The target, a bacterial polymerase nucleotidyl transferase domain-containing protein: MDVRTVIDGMNRNLKLRFSDYRGVYFFGSRQRGDFQEDSDYDLVFVFDGKPDWRKEDQIRDIVYQHALEYDVIIDGKYYAQDEIEHYRTPFCEIVYKEGKFYGV

The starting binder, an antibody Fv: VH: EVQLVESGAEVVKPGASVKMSCKASGYTFTIQAMHWIKQTPGQGLEWIGAISTYIDRTSYTQKFKVKATLTSDKSSSTAYMQLSSLTSEDSAVYFCARPNFTTPFGMHYWGQGTSVTVSS VL: DIVMTQSPASLTVSLGQRATISCRASKSVEYSGRSYLHWYQQRPGQPPKLLIYLASTLHSGVPARFNGSGSGTDFTLNIHPVEEEDAATYYCQHSRTKPMTFGSGTKLEIK

Predicted starting complex, target first:
């Protein structure tokens, strides 16, 4: 299935539920094209502020239901926009520089 | 308010096909998949399958993969189910249903049901 | 497929007493700390109506006398105190994986 199709539906659902949702970085083996068929979609979901645990549960549930609907496996992480843009960790730098961003 | 209105009762002969509809209103049709559930006195409730109304992606319980065909029409906010090669075992009430968008757990909204009777 | 086993098939309970309905999944319906198990009430001639989702969360407008509990594979619906309007068939359903499956139903009668 086309990655744009998976991401567009999920971005729409997340934006409708969370007004501070900004989009998702797609990275890892599927983005690079060196994946196995059953590989996860590596996704970093970006918000204005870091979601608290209750919000993370709600995001996780929406992402899980979407993954089930589209028959994909999603490995999702959740970050504030400034954490990614300011390279808070080496992981954030990799995601920002090498990932493909799909904004809302 | 969300409403799912199904097409009327059908009495059909064995071997025929029937196509029923589920017209949605009160929400943006493409935000949630439409599910179809069969109810019989002997087998209770069976999930037939679902259609993602955003991309028209279908999934089915294996038992129904040849029996049922799910489609949708975004312009009319209507989901359809066609049942083929009908037998008496297909006599049932068929529901359309969808989850709630913000809490997508369980079937929040249900149609009134379409009764199908296959008379031999 | 995950098979949902419901018991009893029917029960008769005196007004004001407790009704207890059991639901067992053949495989765990838990994901990320949540049990994807839901309960429905169906009165004759009506579609099913969602009562409880995620094992224990009451759907909006459902009276507090309905209570869901359990996790993983074993779940219970309790109705206390039972009222006349509770005469119906009750179904559990999982949404952990496809296909989603329902229990066989429990018919509750009030005497």

The site is mostly helical, offering nonpolar surfaces at Met1, Leu16, Tyr64, Leu68 and Tyr70 among charged residues such as Arg12, Arg17, Asp61, Glu69 and Asp71. Target residues carry no prefix, while H: and L: mark the antibody's heavy and light chains, each numbered sequentially. All structures and binding outcomes here are computed, with no experiment behind them. Each mutant is built on and compared with the template, the best design so far.

Does H:I31Q + H:R57N render the antibody less effective at binding the target?

Prediction: Yes, far less effective. The mutant cannot be placed reliably on the target. H:Ile31 only grazes the site in the template, but H:Arg57 lies against Met1 and Tyr70 and forms a salt bridge with Asp71. A short, neutral asparagine cannot keep that bridge, making it the likelier culprit.

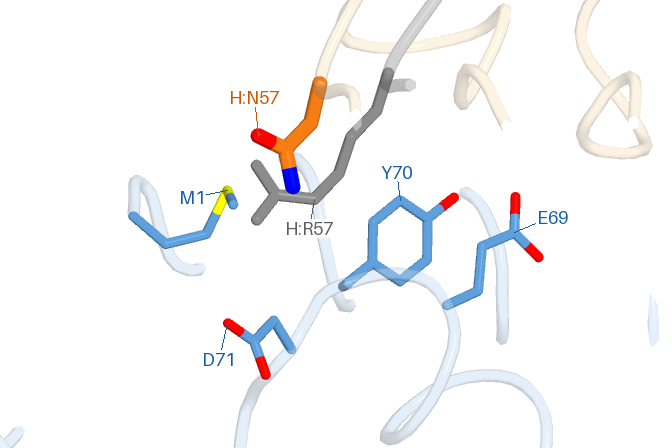
H:R57N beside Met1, Glu69, Tyr70 and Asp71, with the old side chain gray, the new one orange and target residues blue. Only one of the repeated predictions is pictured each time, with dashes for its possible hydrogen bonds; the text follows the consensus of the predictions, so the two can differ.

Does H:S52N + H:T102Y bring about stronger binding than the template's?

Prediction: Yes, stronger binding results. H:Asn52 keeps serine's hydrogen bond to Glu69 and adds one to Tyr70, plausibly through its longer reach. H:Tyr102 only brushes Leu16 and Arg17, whereas threonine rested against Arg17. Nearby, H:Phe101 gains a backbone hydrogen bond to Arg17 and H:Pro104 meets Ile62, although packing at Gly9 and Asn13 is lost. The swaps share the credit, and both enter the template.

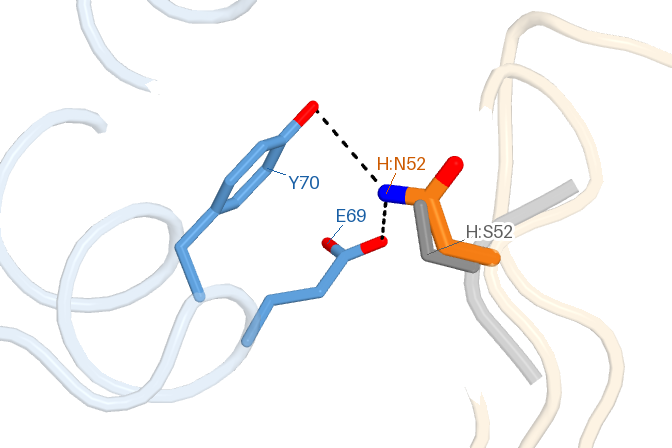
H:S52N with Glu69 and Tyr70.

Is the H:I55L + L:T97N mutant a stronger binder than the template?

Prediction: No, much weaker. H:Ile55 sits against Thr5 and Tyr70, while leucine, which branches farther from the backbone, retains only Tyr70. Hydrogen bonds from H:Thr30 to Arg12 and H:Asn52 to Tyr70 also disappear. L:Asn97 skims Leu68 just as threonine does, so the visible losses lie in the heavy chain.

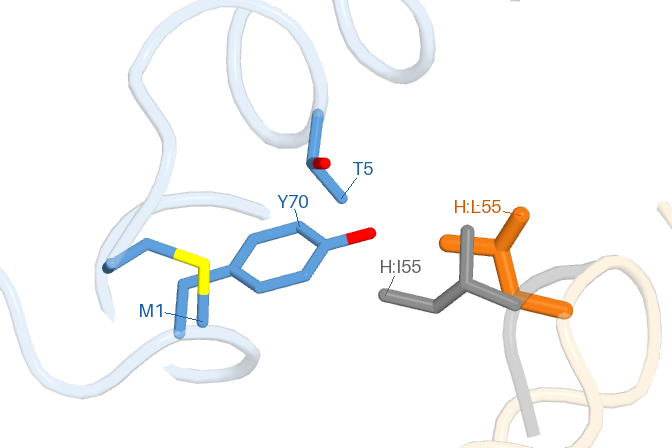
H:I55L with Met1, Thr5 and Tyr70.

Does H:I55L + L:S95M make the antibody less effective at binding?

Prediction: Yes, far less effective. Here leucine keeps both Thr5 and Tyr70, and L:Met95, like serine, hardly reaches Leu68. However, H:Thr30 loses its backbone hydrogen bond to Arg12, and H:Pro104 leaves Ile62. Leucine's shape may disturb how the neighboring loops sit.

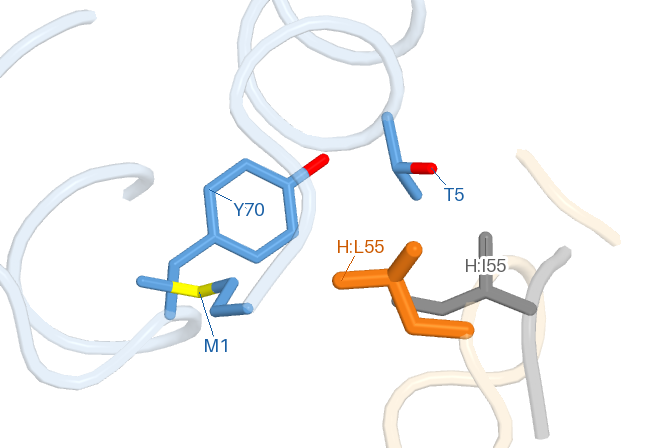
H:I55L beside Met1, Thr5 and Tyr70.

Does L:S32Y + L:S95M bring about stronger binding than the template's?

Prediction: Yes, binding strengthens. Where L:Ser32 scarcely reaches Arg60, tyrosine lies against it, and L:Tyr31 joins in. Aromatic rings suit arginine's long chain and flat charged tip, which may explain the gain, though the swap is not tested alone. L:Met95 stays at the fringe of Leu68. Elsewhere, H:Ile55 gains Met1, while H:Asn52 gives up its bond to Tyr70. Both swaps join the template.

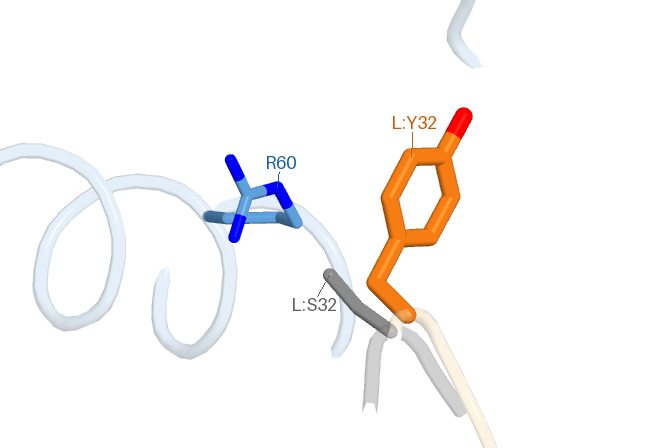
L:S32Y with Arg60.

Is the H:I55L + L:H59Q mutant a stronger binder than this new template?

Prediction: No, much weaker. Leucine keeps isoleucine's partners, Met1, Thr5 and Tyr70, and neither L:His59 nor its replacement steadily touches the target. H:Arg57 slips off Tyr70 and H:Pro104 off Gln65, but other contacts form, leaving the size of the drop unexplained.

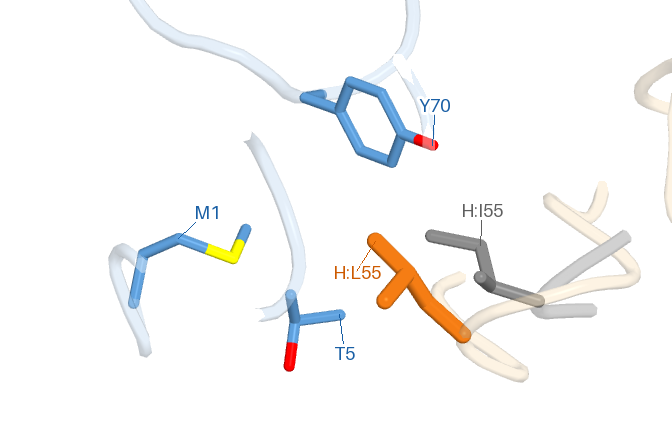
H:I55L near Met1, Thr5 and Tyr70.

Does H:T58I + L:E30S render the antibody less effective at binding?

Prediction: Yes, less effective. Neither position has a lasting target contact before or after. Yet H:Tyr102 loses its packing against Arg17, and L:Arg34 its salt bridge to Asp57, suggesting an indirect effect on the loops.

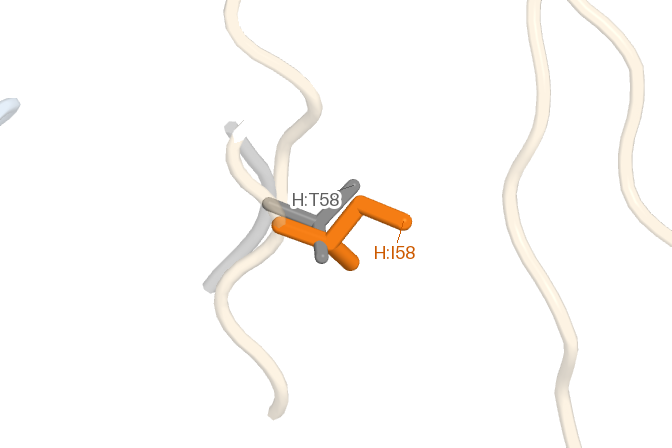
H:T58I, with no target residue close enough to draw.

Does H:T53L + L:T97N produce stronger binding than the template's?

Prediction: No, binding weakens sharply. Neither H:Thr53 nor the leucine engages the target, and L:Asn97 retains only a glancing touch on Leu68. Still, the antibody shifts, breaking the hydrogen bonds from H:Thr30 to Arg12 and parting H:Ile55 from Met1. The bulkier leucine may reshape CDR-H2, though either swap could contribute.

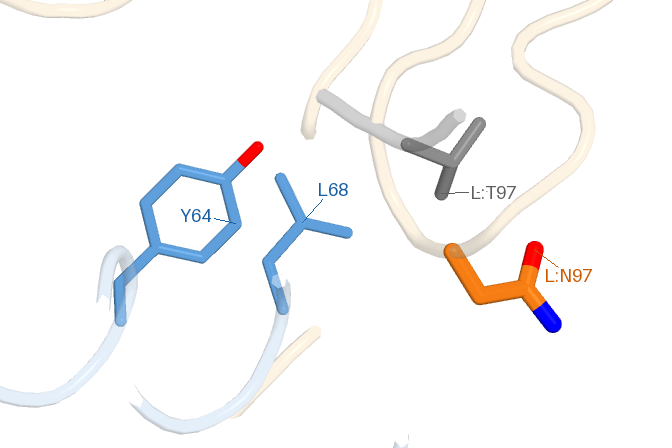
L:T97N with Tyr64 and Leu68.

Is the H:Y54V + H:I55L mutant a stronger binder than the template?

Prediction: No, much weaker. H:Tyr54 rests against Arg12, whereas the smaller valine finds no steady partner. H:Leu55 loses Met1 and Thr5 and merely grazes Tyr70. The antibody repositions and H:Thr30 lets go of Arg12, suggesting that this CDR-H2 pair helps seat the heavy chain.

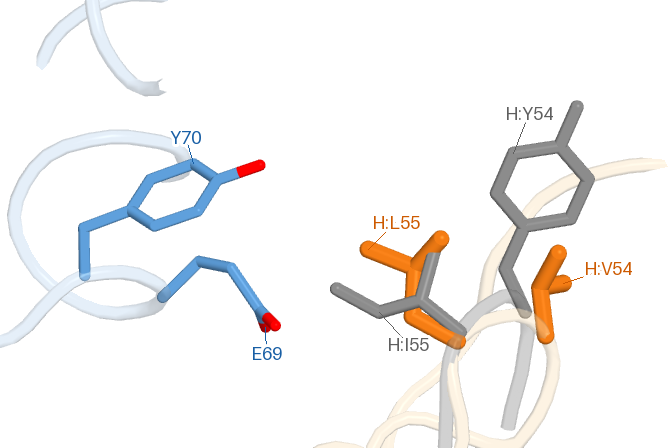
H:Y54V + H:I55L near Glu69 and Tyr70, with the old binder laid onto the new pose.

Does H:Y54A + H:R57K leave the antibody less effective at binding?

Prediction: Yes, less effective. Lysine preserves arginine's packing and its salt bridge to Asp71. Alanine gives up tyrosine's contact with Arg12 and only brushes Tyr70. The missing ring is the more visible cost, though the links from H:Asn52 to Glu69 and L:Arg34 to Asp57 also break.

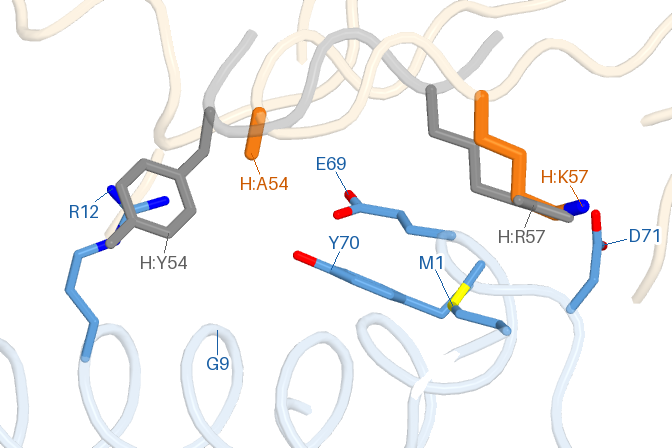
H:Y54A + H:R57K among Met1, Arg12, Glu69, Tyr70 and Asp71.

Does H:P99S + L:T97N bring about stronger binding than the template's?

Prediction: No, binding weakens. Neither H:Pro99 nor serine holds a target contact, and L:Asn97 loses only threonine's faint touch on Tyr64. The contacts explain little, but removing proline may loosen CDR-H3.

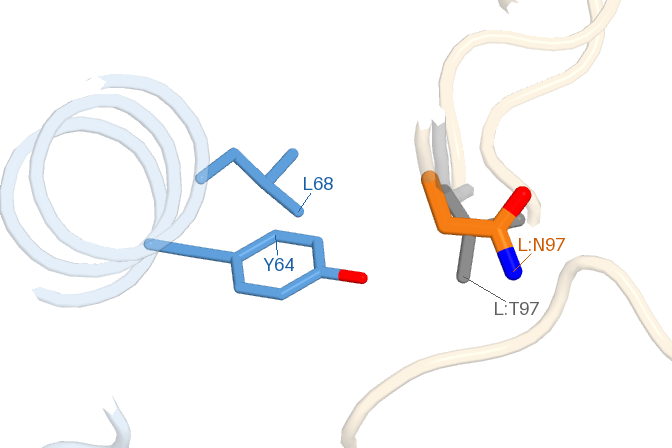
L:T97N beside Tyr64 and Leu68.

Is the L:T97N + L:M100L mutant a stronger binder than the template?

Prediction: No, weaker. Both CDR-L3 positions skim Leu68 before and after. The clearer losses are farther away, where H:Arg57 stops packing against Tyr70 and Asp71 and H:Pro104 leaves Ile62. These light-chain residues may help position other loops.

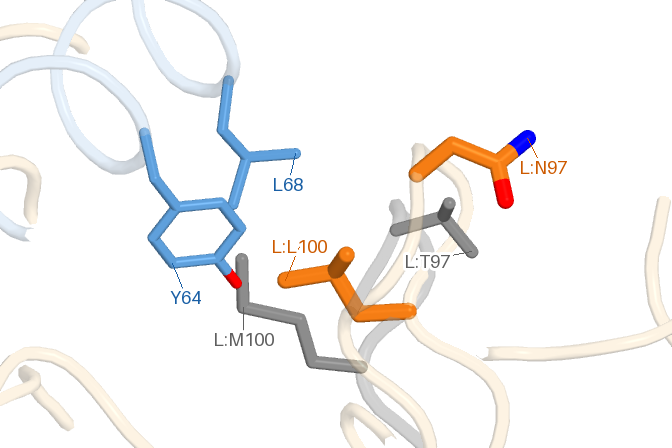
L:T97N + L:M100L with Tyr64 and Leu68.

Does H:T30E + H:F105H render the antibody less effective at binding?

Prediction: Yes, less effective. Despite its charge, H:Glu30 forms no salt bridge with Arg12 and keeps only the backbone hydrogen bond, losing threonine's additional one. H:His105 retains phenylalanine's packing against Asp61 and adds a hydrogen bond, while L:Arg34 loses its bridge to Asp57. The new bond apparently does not offset the losses.

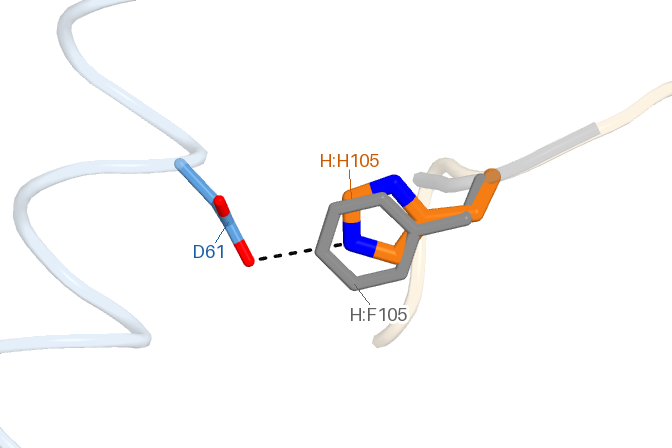
H:F105H with Asp61.

Does H:F105D + L:Y36V lead to stronger binding than the template's?

Prediction: No, binding weakens greatly. No dependable bound arrangement emerges. In the template, H:Phe105 lies against Asp61, while L:Tyr36 hydrogen-bonds to Asp61 and leans on Tyr64. The swaps remove both rings and would put a negative charge beside Asp61, where repulsion is likely.

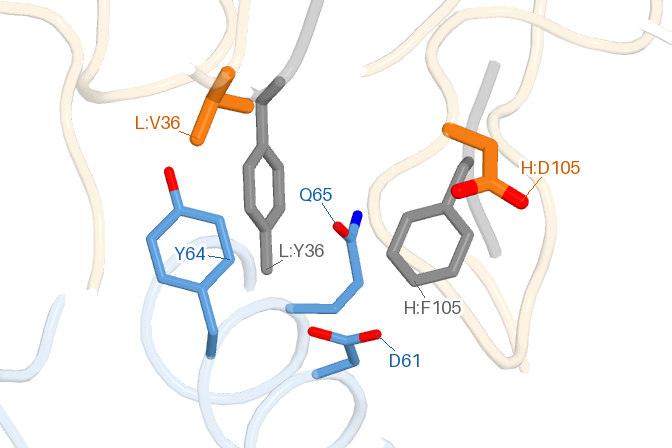
H:F105D + L:Y36V with Asp61, Tyr64 and Gln65.

Is the L:Y31N + L:R34N mutant a stronger binder than the template?

Prediction: No, much weaker. L:Asn31 keeps tyrosine's contact with Tyr64 but loses Arg60. L:Asn34 offers a hydrogen bond to Asp61 in place of arginine's salt bridges to Asp57 and Asp61. Small, neutral amides probably lack the reach and charge this helix calls for.

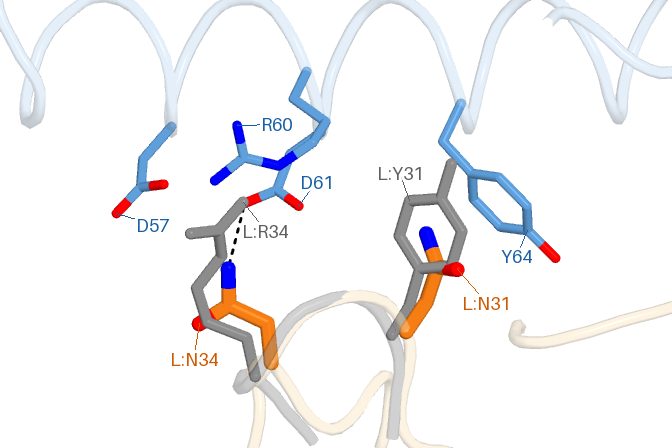
L:Y31N + L:R34N with Asp57, Arg60, Asp61 and Tyr64.

The best design carries H:S52N + H:T102Y + L:S32Y + L:S95M and is predicted to bind far better than the start, with a confidently modelled interface: VH: EVQLVESGAEVVKPGASVKMSCKASGYTFTIQAMHWIKQTPGQGLEWIGAINTYIDRTSYTQKFKVKATLTSDKSSSTAYMQLSSLTSEDSAVYFCARPNFYTPFGMHYWGQGTSVTVSS VL: DIVMTQSPASLTVSLGQRATISCRASKSVEYYGRSYLHWYQQRPGQPPKLLIYLASTLHSGVPARFNGSGSGTDFTLNIHPVEEEDAATYYCQHMRTKPMTFGSGTKLEIK

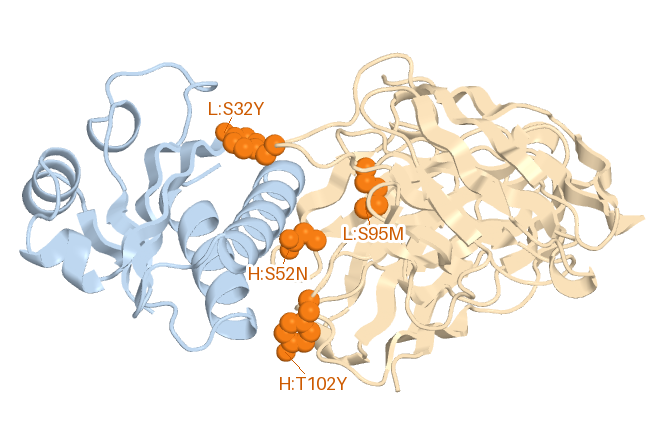
The final complex, with the target pale blue, the binder pale orange and side chains that differ from the start as orange spheres.

For this target, the predictions favor aromatic rings beside its arginines and positive charges beside its aspartates. In the light chain, L:Tyr31, L:Tyr32 and L:Tyr36 cover Arg60, Asp61 and Tyr64, and L:Arg34 bridges Asp57 and Asp61. L:Arg96 hydrogen-bonds to Tyr64, and L:Lys98 pairs with Asp71.

In the heavy chain, they favor small hydrogen-bonding residues, H:Thr30 for Arg12 and H:Asn52 for Glu69. The rings of H:Tyr54, H:Phe101, H:Tyr102 and H:Phe105 cover Arg12, Leu16, Arg17 and Asp61, while compact H:Pro104 fits against Ile62 and Gln65. Around Met1 and Tyr70, the preferred pair is beta-branched H:Ile55 and long, positive H:Arg57, which also bridges to Asp71.

The predictions argue against shrinking the interface rings, replacing the salt-bridging arginines with neutral residues, or placing an acid beside Asp61. They also discourage the mild-looking H:I55L and L:T97N: neither is tested alone, but every mutant carrying either is predicted to bind more weakly than its template.